# Substitutions in a minibinder against a DinB family protein

Target, a DinB family protein: MIALLLLAFPVAALAQQSHQSHDMAGHEAGVQQHTTSTSIPTETGQDAFATITEIVKLLQNDPETDWSKVSIDALREHLVDMNEVTLNSATKTIESDNSVGFNVTGVGRTIAAIQRMVTAHAPMLAAETGWSVDTNTNDEGATMTIATSNKTELEKIKALGFYGVMTIGAHHQMHHMMMATGMNPH

Starting binder: MEFLELLEKFAEIYEKNGGDVDKAFEEFKKYMAENYGMQFDEDDDYYNSLFYLYFLQMYRAYKYYYLK

Structure prediction before any mutation:
Amino acid sequence: MIALLLLAFPVAALAQQSHQSHDMAGHEAGVQQHTTSTSIPTETGQDAFATITEIVKLLQNDPETDWSKVSIDALREHLVDMNEVTLNSATKTIESDNSVGFNVTGVGRTIAAIQRMVTAHAPMLAAETGWSVDTNTNDEGATMTIATSNKTELEKIKALGFYGVMTIGAHHQMHHMMMATGMNPH
Amino acid sequence: MEFLELLEKFAEIYEKNGGDVDKAFEEFKKYMAENYGMQFDEDDDYYNSLFYLYFLQMYRAYKYYYLK
């Protein structure tokens, strides 16, 4: 998975989990699946196909999958949007006392990709971080403004930038959840 | 950390619906829309299927942490 290397498995359960992972080493027993920085869209289409393969395996192995709600074509569109935003967008950062704003712009097909990605990602980012995330779409792309009262987290958001904060969320947890549930990462 | 808090909310929704996956899906979707501004168009496969994949990810995490 693209930015699935978010170590989003929360550390709150770490002490209890260390005694339960017999069949799966929770700290990467040597086989690397994909980390954030190396398996992102800068590689060939093989990463997209590997992502789709893993998701299809999950869906087929779960008897509760409702196939009427699945669209692999939509997933593929999403992976294309991720590439467009990562490779072809431009960002201007706007700082204020309690927020960091990103004005994200593109041309041609990149505009719609920015709008879809920001719209889809912002609620998940907010839910999983506790940050207040506000977005707006516009003729050139979108804006994303992230607010928190924690100055240390504001410094983190500035350091991550738009492309970094877009790696935080449930999509990045797929590989880690697979490892935690005993699924083969490859 | 915030992921575990979200997972606790998912667990509340799932258990309140008696373990009915379809009812939990609809209520979790409503929760995300009401609390985080997630928008849905029932005819838009892009957002609907991506959210379904997100829901399945939460459900798998729930099964791992609460049912194992």

All structures here are computed models of the binder with its target, and all binding outcomes are predictions drawn from them, not measurements.

## Glu8Lys/Glu27Asp/Tyr47Thr

Q: Is the Glu8Lys/Glu27Asp/Tyr47Thr variant predicted to bind less well than the starting binder?

A: No, about as well, so the starting binder remains the parent, the design on which the next variant is built. Tyr47, in helix 3, lies against target Arg116, Thr119 and Ala120. Threonine gives up these contacts and the binder shifts, which suggests that the ring is dispensable. Binder positions 8 and 27 make no lasting target contact before or after.

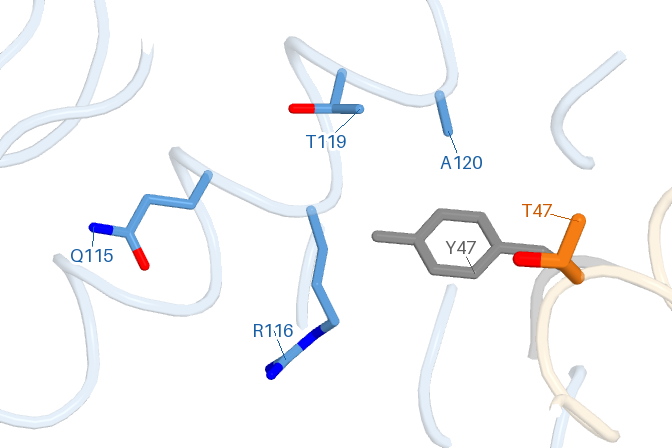
Tyr47Thr near target Arg116, Thr119 and Ala120, with the old side chain gray, the new one orange and target residues blue. These views use one predicted model apiece and draw its polar contacts as dashes; the discussion ignores those that don't recur across predictions.

## Leu6Trp

Q: Would Leu6Trp change predicted binding relative to the parent?

A: Yes, it weakens it, and the parent stays. Leu6, in helix 1, rests on target Ala127, whereas the tryptophan variant cannot be placed reliably. The indole may be too bulky for this spot.

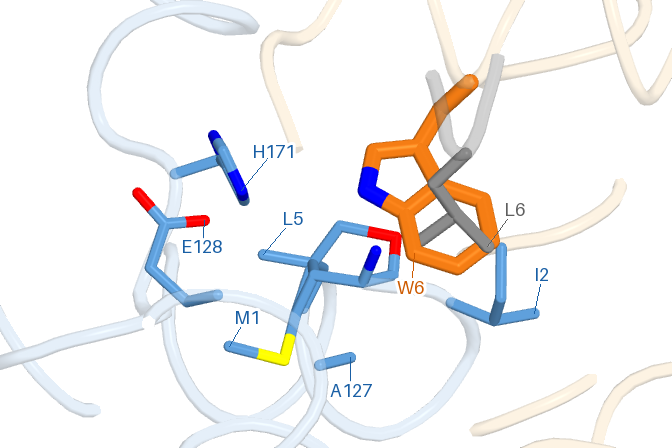
Leu6Trp near target Ala127 and Glu128.

## Tyr36Trp

Q: In predicted binding, is Tyr36Trp an improvement or a regression?

A: A large regression, and it is dropped. Tyr36, in helix 2, covers target Pro123, Ala126 and Ala127; with tryptophan, no clear binding mode emerges. These small residues probably form a shallow surface that fits a single ring better.

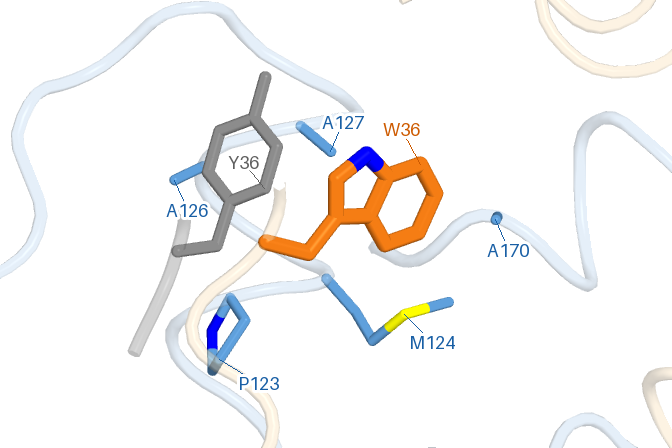
Tyr36Trp beside target Pro123, Ala126 and Ala127.

## Tyr64Lys

Q: Is Tyr64Lys expected to enhance or reduce affinity?

A: It is expected to reduce it, so tyrosine stays. Tyr64, in helix 3, leans on target Ala180, while the lysine variant's placement is uncertain. A flexible, charged chain may be a poor replacement for a ring on this nonpolar patch.

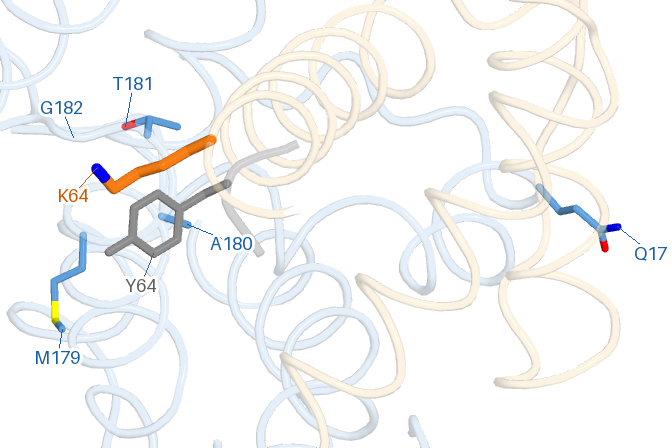
Tyr64Lys near target Met179 and Ala180.

## Glu2Ala

Q: Is the Glu2Ala variant predicted to bind less well than the parent?

A: No, better, and it becomes the parent. Both side chains at this helix 1 position touch target Glu128 and Thr129, so removing a negative charge beside Glu128 may ease repulsion. The binder also shifts, and its Lys63 gains a salt bridge to target Glu64.

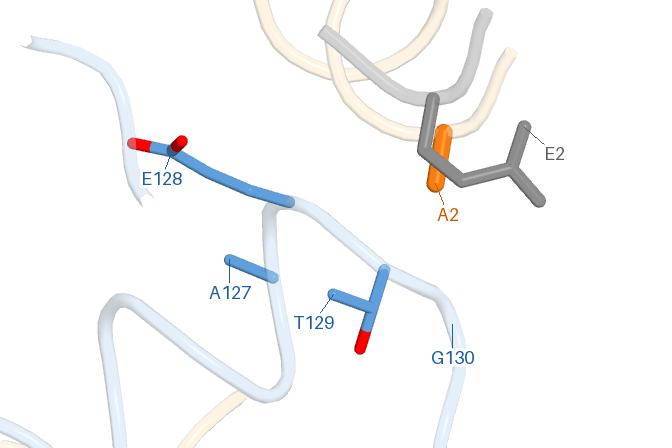
Glu2Ala beside target Glu128 and Thr129.

## Tyr46Phe

Q: Would Tyr46Phe leave the modelled binder binding any differently?

A: Yes, more weakly, and it is not kept. Tyr46, in helix 3, sits against target Glu77, His78, Asp81 and Arg116, hydrogen bonding to His78 and Asp81. Phenylalanine touches only target Ala74 and Glu77, and the binder moves. Losing the hydroxyl seems to cost more than is regained by a new salt bridge from binder Asp22 to target Lys69.

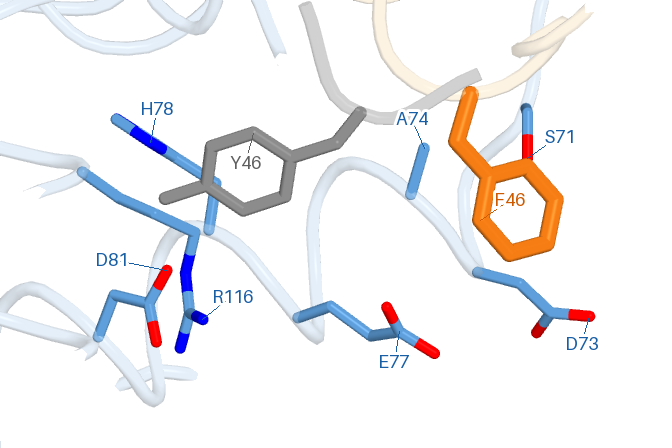
Tyr46Phe among target Ala74, Glu77, His78 and Asp81.

## Tyr54Ile

Q: Is Tyr54Ile a predicted improvement or regression over the parent?

A: A large regression, so the parent stands. Tyr54, in helix 3, presses on target Met124 and hydrogen bonds to target Glu128. The isoleucine variant has no dependable docking position, plausibly because a short, branched chain offers neither the ring's reach nor its hydroxyl.

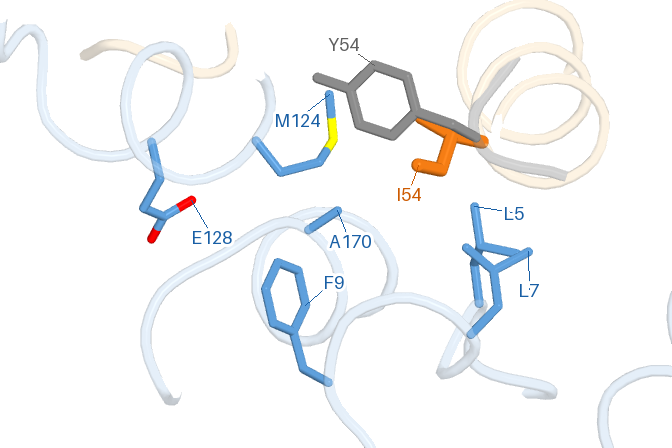
Tyr54Ile near target Met124 and Glu128.

## Ala2Ser/Tyr14Met/Tyr54Phe

Q: Is Ala2Ser/Tyr14Met/Tyr54Phe expected to raise or lower affinity?

A: It is expected to lower it sharply, and is discarded. In the parent, Ala2 touches target Glu128 and Thr129, Tyr14 in helix 1 has no stable contact, and Tyr54 bonds to target Glu128. The variant cannot be docked with confidence. The missing Tyr54 hydroxyl is a reasonable suspect, but the other substitutions may contribute.

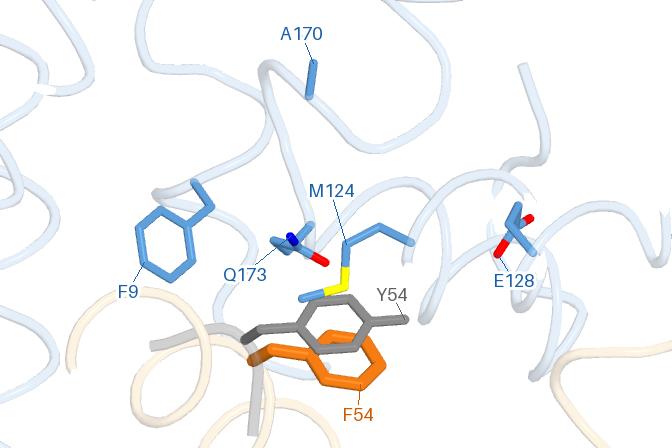
Tyr54Phe near target Met124 and Glu128.

## Phe25Tyr/Leu50Ile/Tyr59Arg

Q: Is the Phe25Tyr/Leu50Ile/Tyr59Arg variant predicted to bind less well than the parent?

A: No, about as well, and the parent is retained. Either ring at position 25, in helix 2, lies on target Lys69. In helix 3, Ile50 keeps leucine's contacts with target Leu75 and His78 and adds Met1 and Leu4. Arg59 replaces a hydrogen bond to target Glu64 with salt bridges to Asp62 and Glu64. The binder shifts and its Lys63 loses the bridge to target Glu64, so gains and losses may cancel.

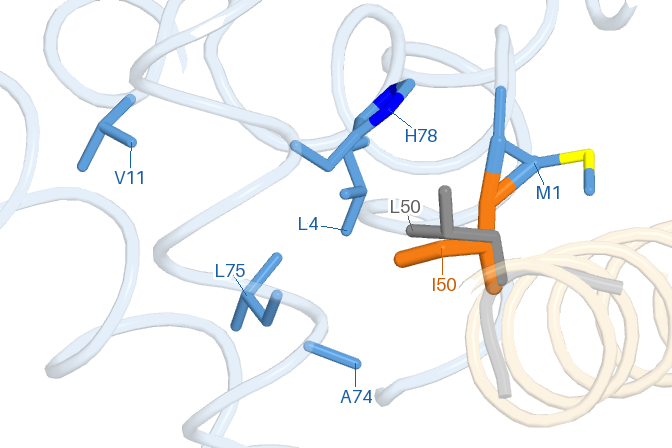
Leu50Ile among target Met1, Leu4, Leu75 and His78.

## Gln57Phe

Q: Would Gln57Phe make any difference to predicted binding?

A: Essentially none, so glutamine stays. This helix 3 position trades contact with target Met174 for Met177. Exchanging one methionine contact for another apparently brings little benefit.

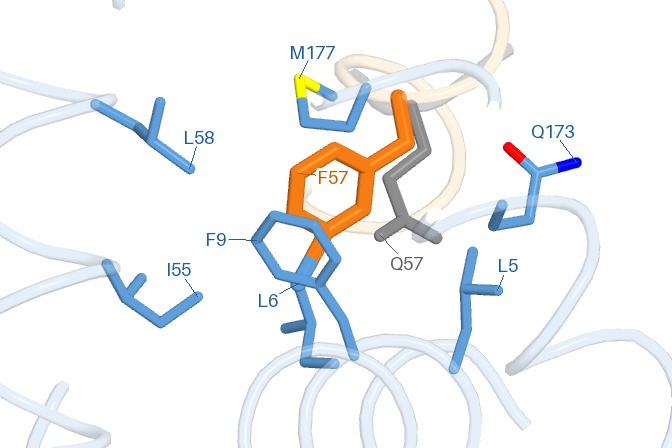
Gln57Phe near target Gln173 and Met177.

## Met32Phe

Q: In modelled binding, is Met32Phe an improvement or a regression?

A: An improvement, and it is carried forward. Met32, in helix 2, reaches only target Ala127, whereas phenylalanine spans Pro123, Met124 and Ala127. Binder Leu6 also picks up target Glu128. The rigid ring probably covers this nonpolar patch more fully.

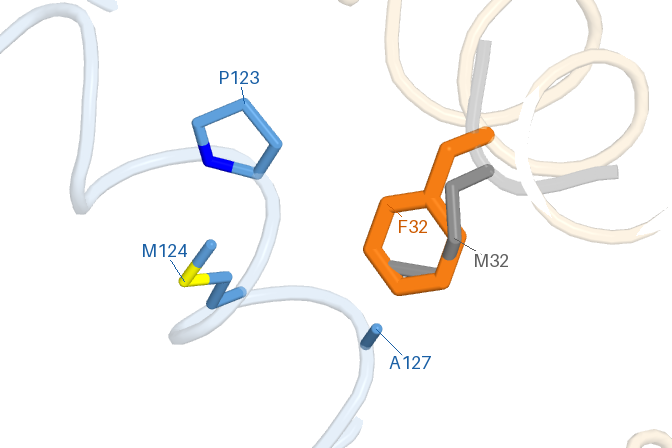
Met32Phe beside target Pro123, Met124 and Ala127.

## Val21Asn/Tyr47Ile/Ala61Leu

Q: Is Val21Asn/Tyr47Ile/Ala61Leu expected to enhance or reduce affinity?

A: It is expected to enhance it, and becomes the parent. In helix 2, Val21 only grazes target Glu64, while asparagine hydrogen bonds to it. Ile47 keeps target Ala120 but loses Thr119. Leu61, in helix 3, brushes target His176 as well as the Met177 that alanine skims. Binder Leu6 loses its contact with target Glu128. The new hydrogen bond may help, but no substitution can be credited alone.

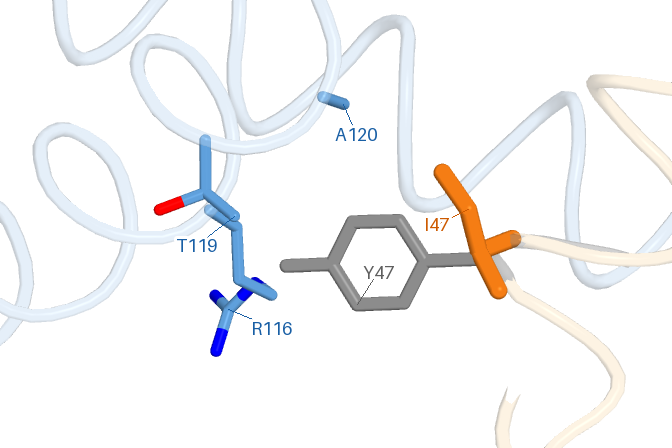
Tyr47Ile near target Thr119 and Ala120.

## Asp45Glu/Ser49Gly/Tyr59Arg

Q: Is the Asp45Glu/Ser49Gly/Tyr59Arg variant predicted to bind less well than the parent?

A: No, better, and all three helix 3 substitutions are kept. Asp45 hardly reaches target Ala74, whereas glutamate hydrogen bonds to target Ser71, although near the like-charged Asp73. Gly49 loosens serine's contact with target Ser71, and binder Leu50 loses target Leu75. Where Tyr59 simply touches target Glu64, arginine forms salt bridges to both Asp62 and Glu64, and binder Lys63 also bridges to Glu64. Charge pairing may contribute, but Tyr59Arg also appears in an earlier neutral variant, so its share is uncertain.

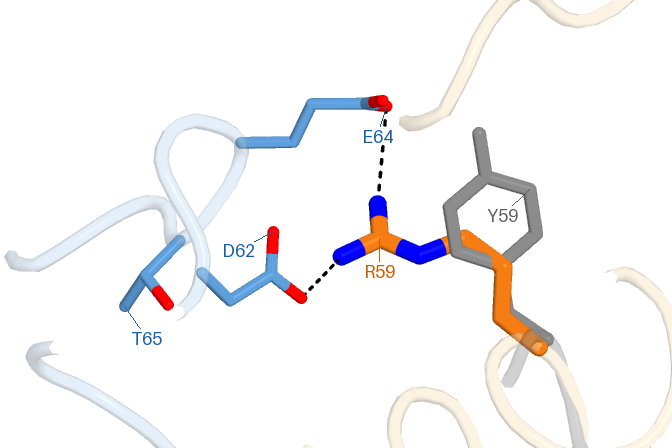
Tyr59Arg beside target Asp62 and Glu64.

## Glu45Asn

Q: Would Glu45Asn alter predicted binding?

A: Not appreciably, and glutamate stays. Asparagine loses the hydrogen bond to target Ser71 and only skims Ala74, while binder Tyr46 gains packing against target Asp81. Relief of repulsion from target Asp73 may offset the lost bond.

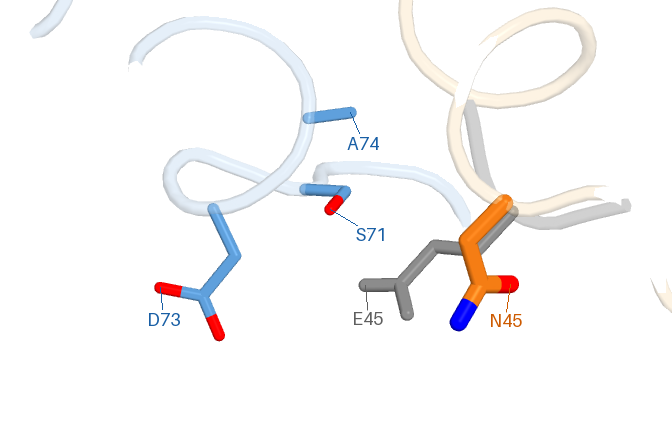
Glu45Asn near target Ser71, Asp73 and Ala74.

## Lys63Asn

Q: Is Lys63Asn a predicted improvement or regression?

A: Neither; it performs on par, and the parent stands. This helix 3 position loses its salt bridge to target Glu64 and finds no new partner, while binder Phe3 moves from target Gln173 to His176. The bridge seems to add little, perhaps because binder Arg59 already pairs with that glutamate.

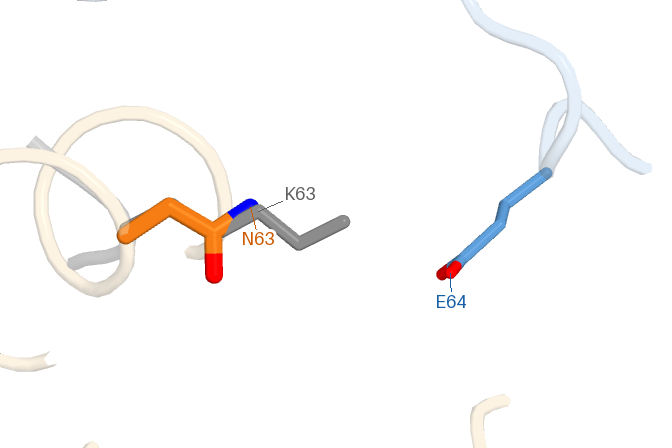
Lys63Asn near target Glu64.

## Leu53Glu/Tyr54Gln/Lys63Arg

Q: Is Leu53Glu/Tyr54Gln/Lys63Arg expected to raise or lower affinity?

A: It is expected to lower it greatly, and is set aside. In the parent's helix 3, Leu53 nestles against target Leu59 and Leu75, Tyr54 meets target Ile2, Met124 and Glu128, and Lys63 pairs with target Glu64. The variant yields no trustworthy arrangement. Placing a charge among leucines and removing the tyrosine could each hurt, though their effects cannot be separated.

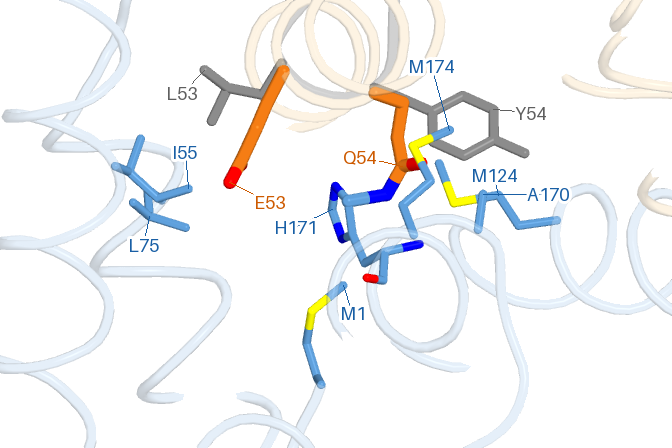
Leu53Glu/Tyr54Gln near target Leu75 and Met124.

## The resulting design

The best design carries Glu2Ala/Val21Asn/Met32Phe/Asp45Glu/Tyr47Ile/Ser49Gly/Tyr59Arg/Ala61Leu. It is predicted to bind far better than the starting binder, through a confidently modelled interface.

Final binder: MAFLELLEKFAEIYEKNGGDNDKAFEEFKKYFAENYGMQFDEDDEYINGLFYLYFLQMRRLYKYYYLK

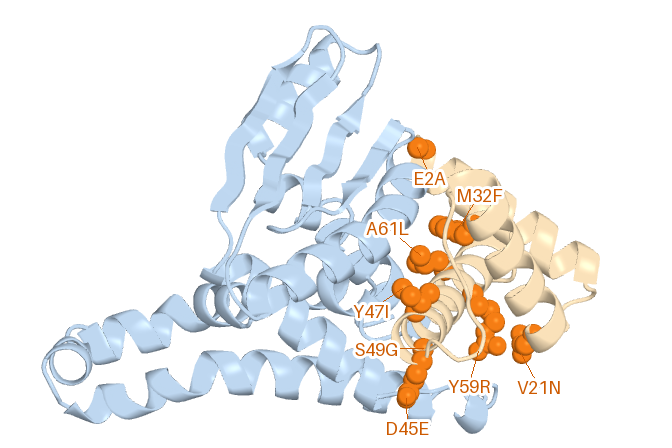
The final complex, with the target pale blue, the binder pale orange and side chains that differ from the start as orange spheres.

## What this target wants from a binder

The predictions favor two tyrosines on binder helix 3 that both pack and hydrogen bond: Tyr46 to target His78 and Asp81, and Tyr54 to target Glu128. They also favor single aromatic rings on nonpolar surfaces, with Phe32 and Tyr36 over the target's Pro123 to Ala127 patch and Tyr64 on target Ala180. In helix 1, alanine at position 2 and leucine at 6 are preferred.

Less certain, because they rest on combined substitutions, are a nonpolar Leu53 against the target's leucines, and Asn21 and Arg59 facing its acidic loop around Glu64. Binder positions 45, 47, 57 and 63 appear tolerant, and extra contacts do not always improve predicted binding.

The predictions disfavor tryptophan at binder position 6 or 36, lysine at 64, glutamate at 2 and possibly 53, removing the Tyr46 hydroxyl, and replacing Tyr54.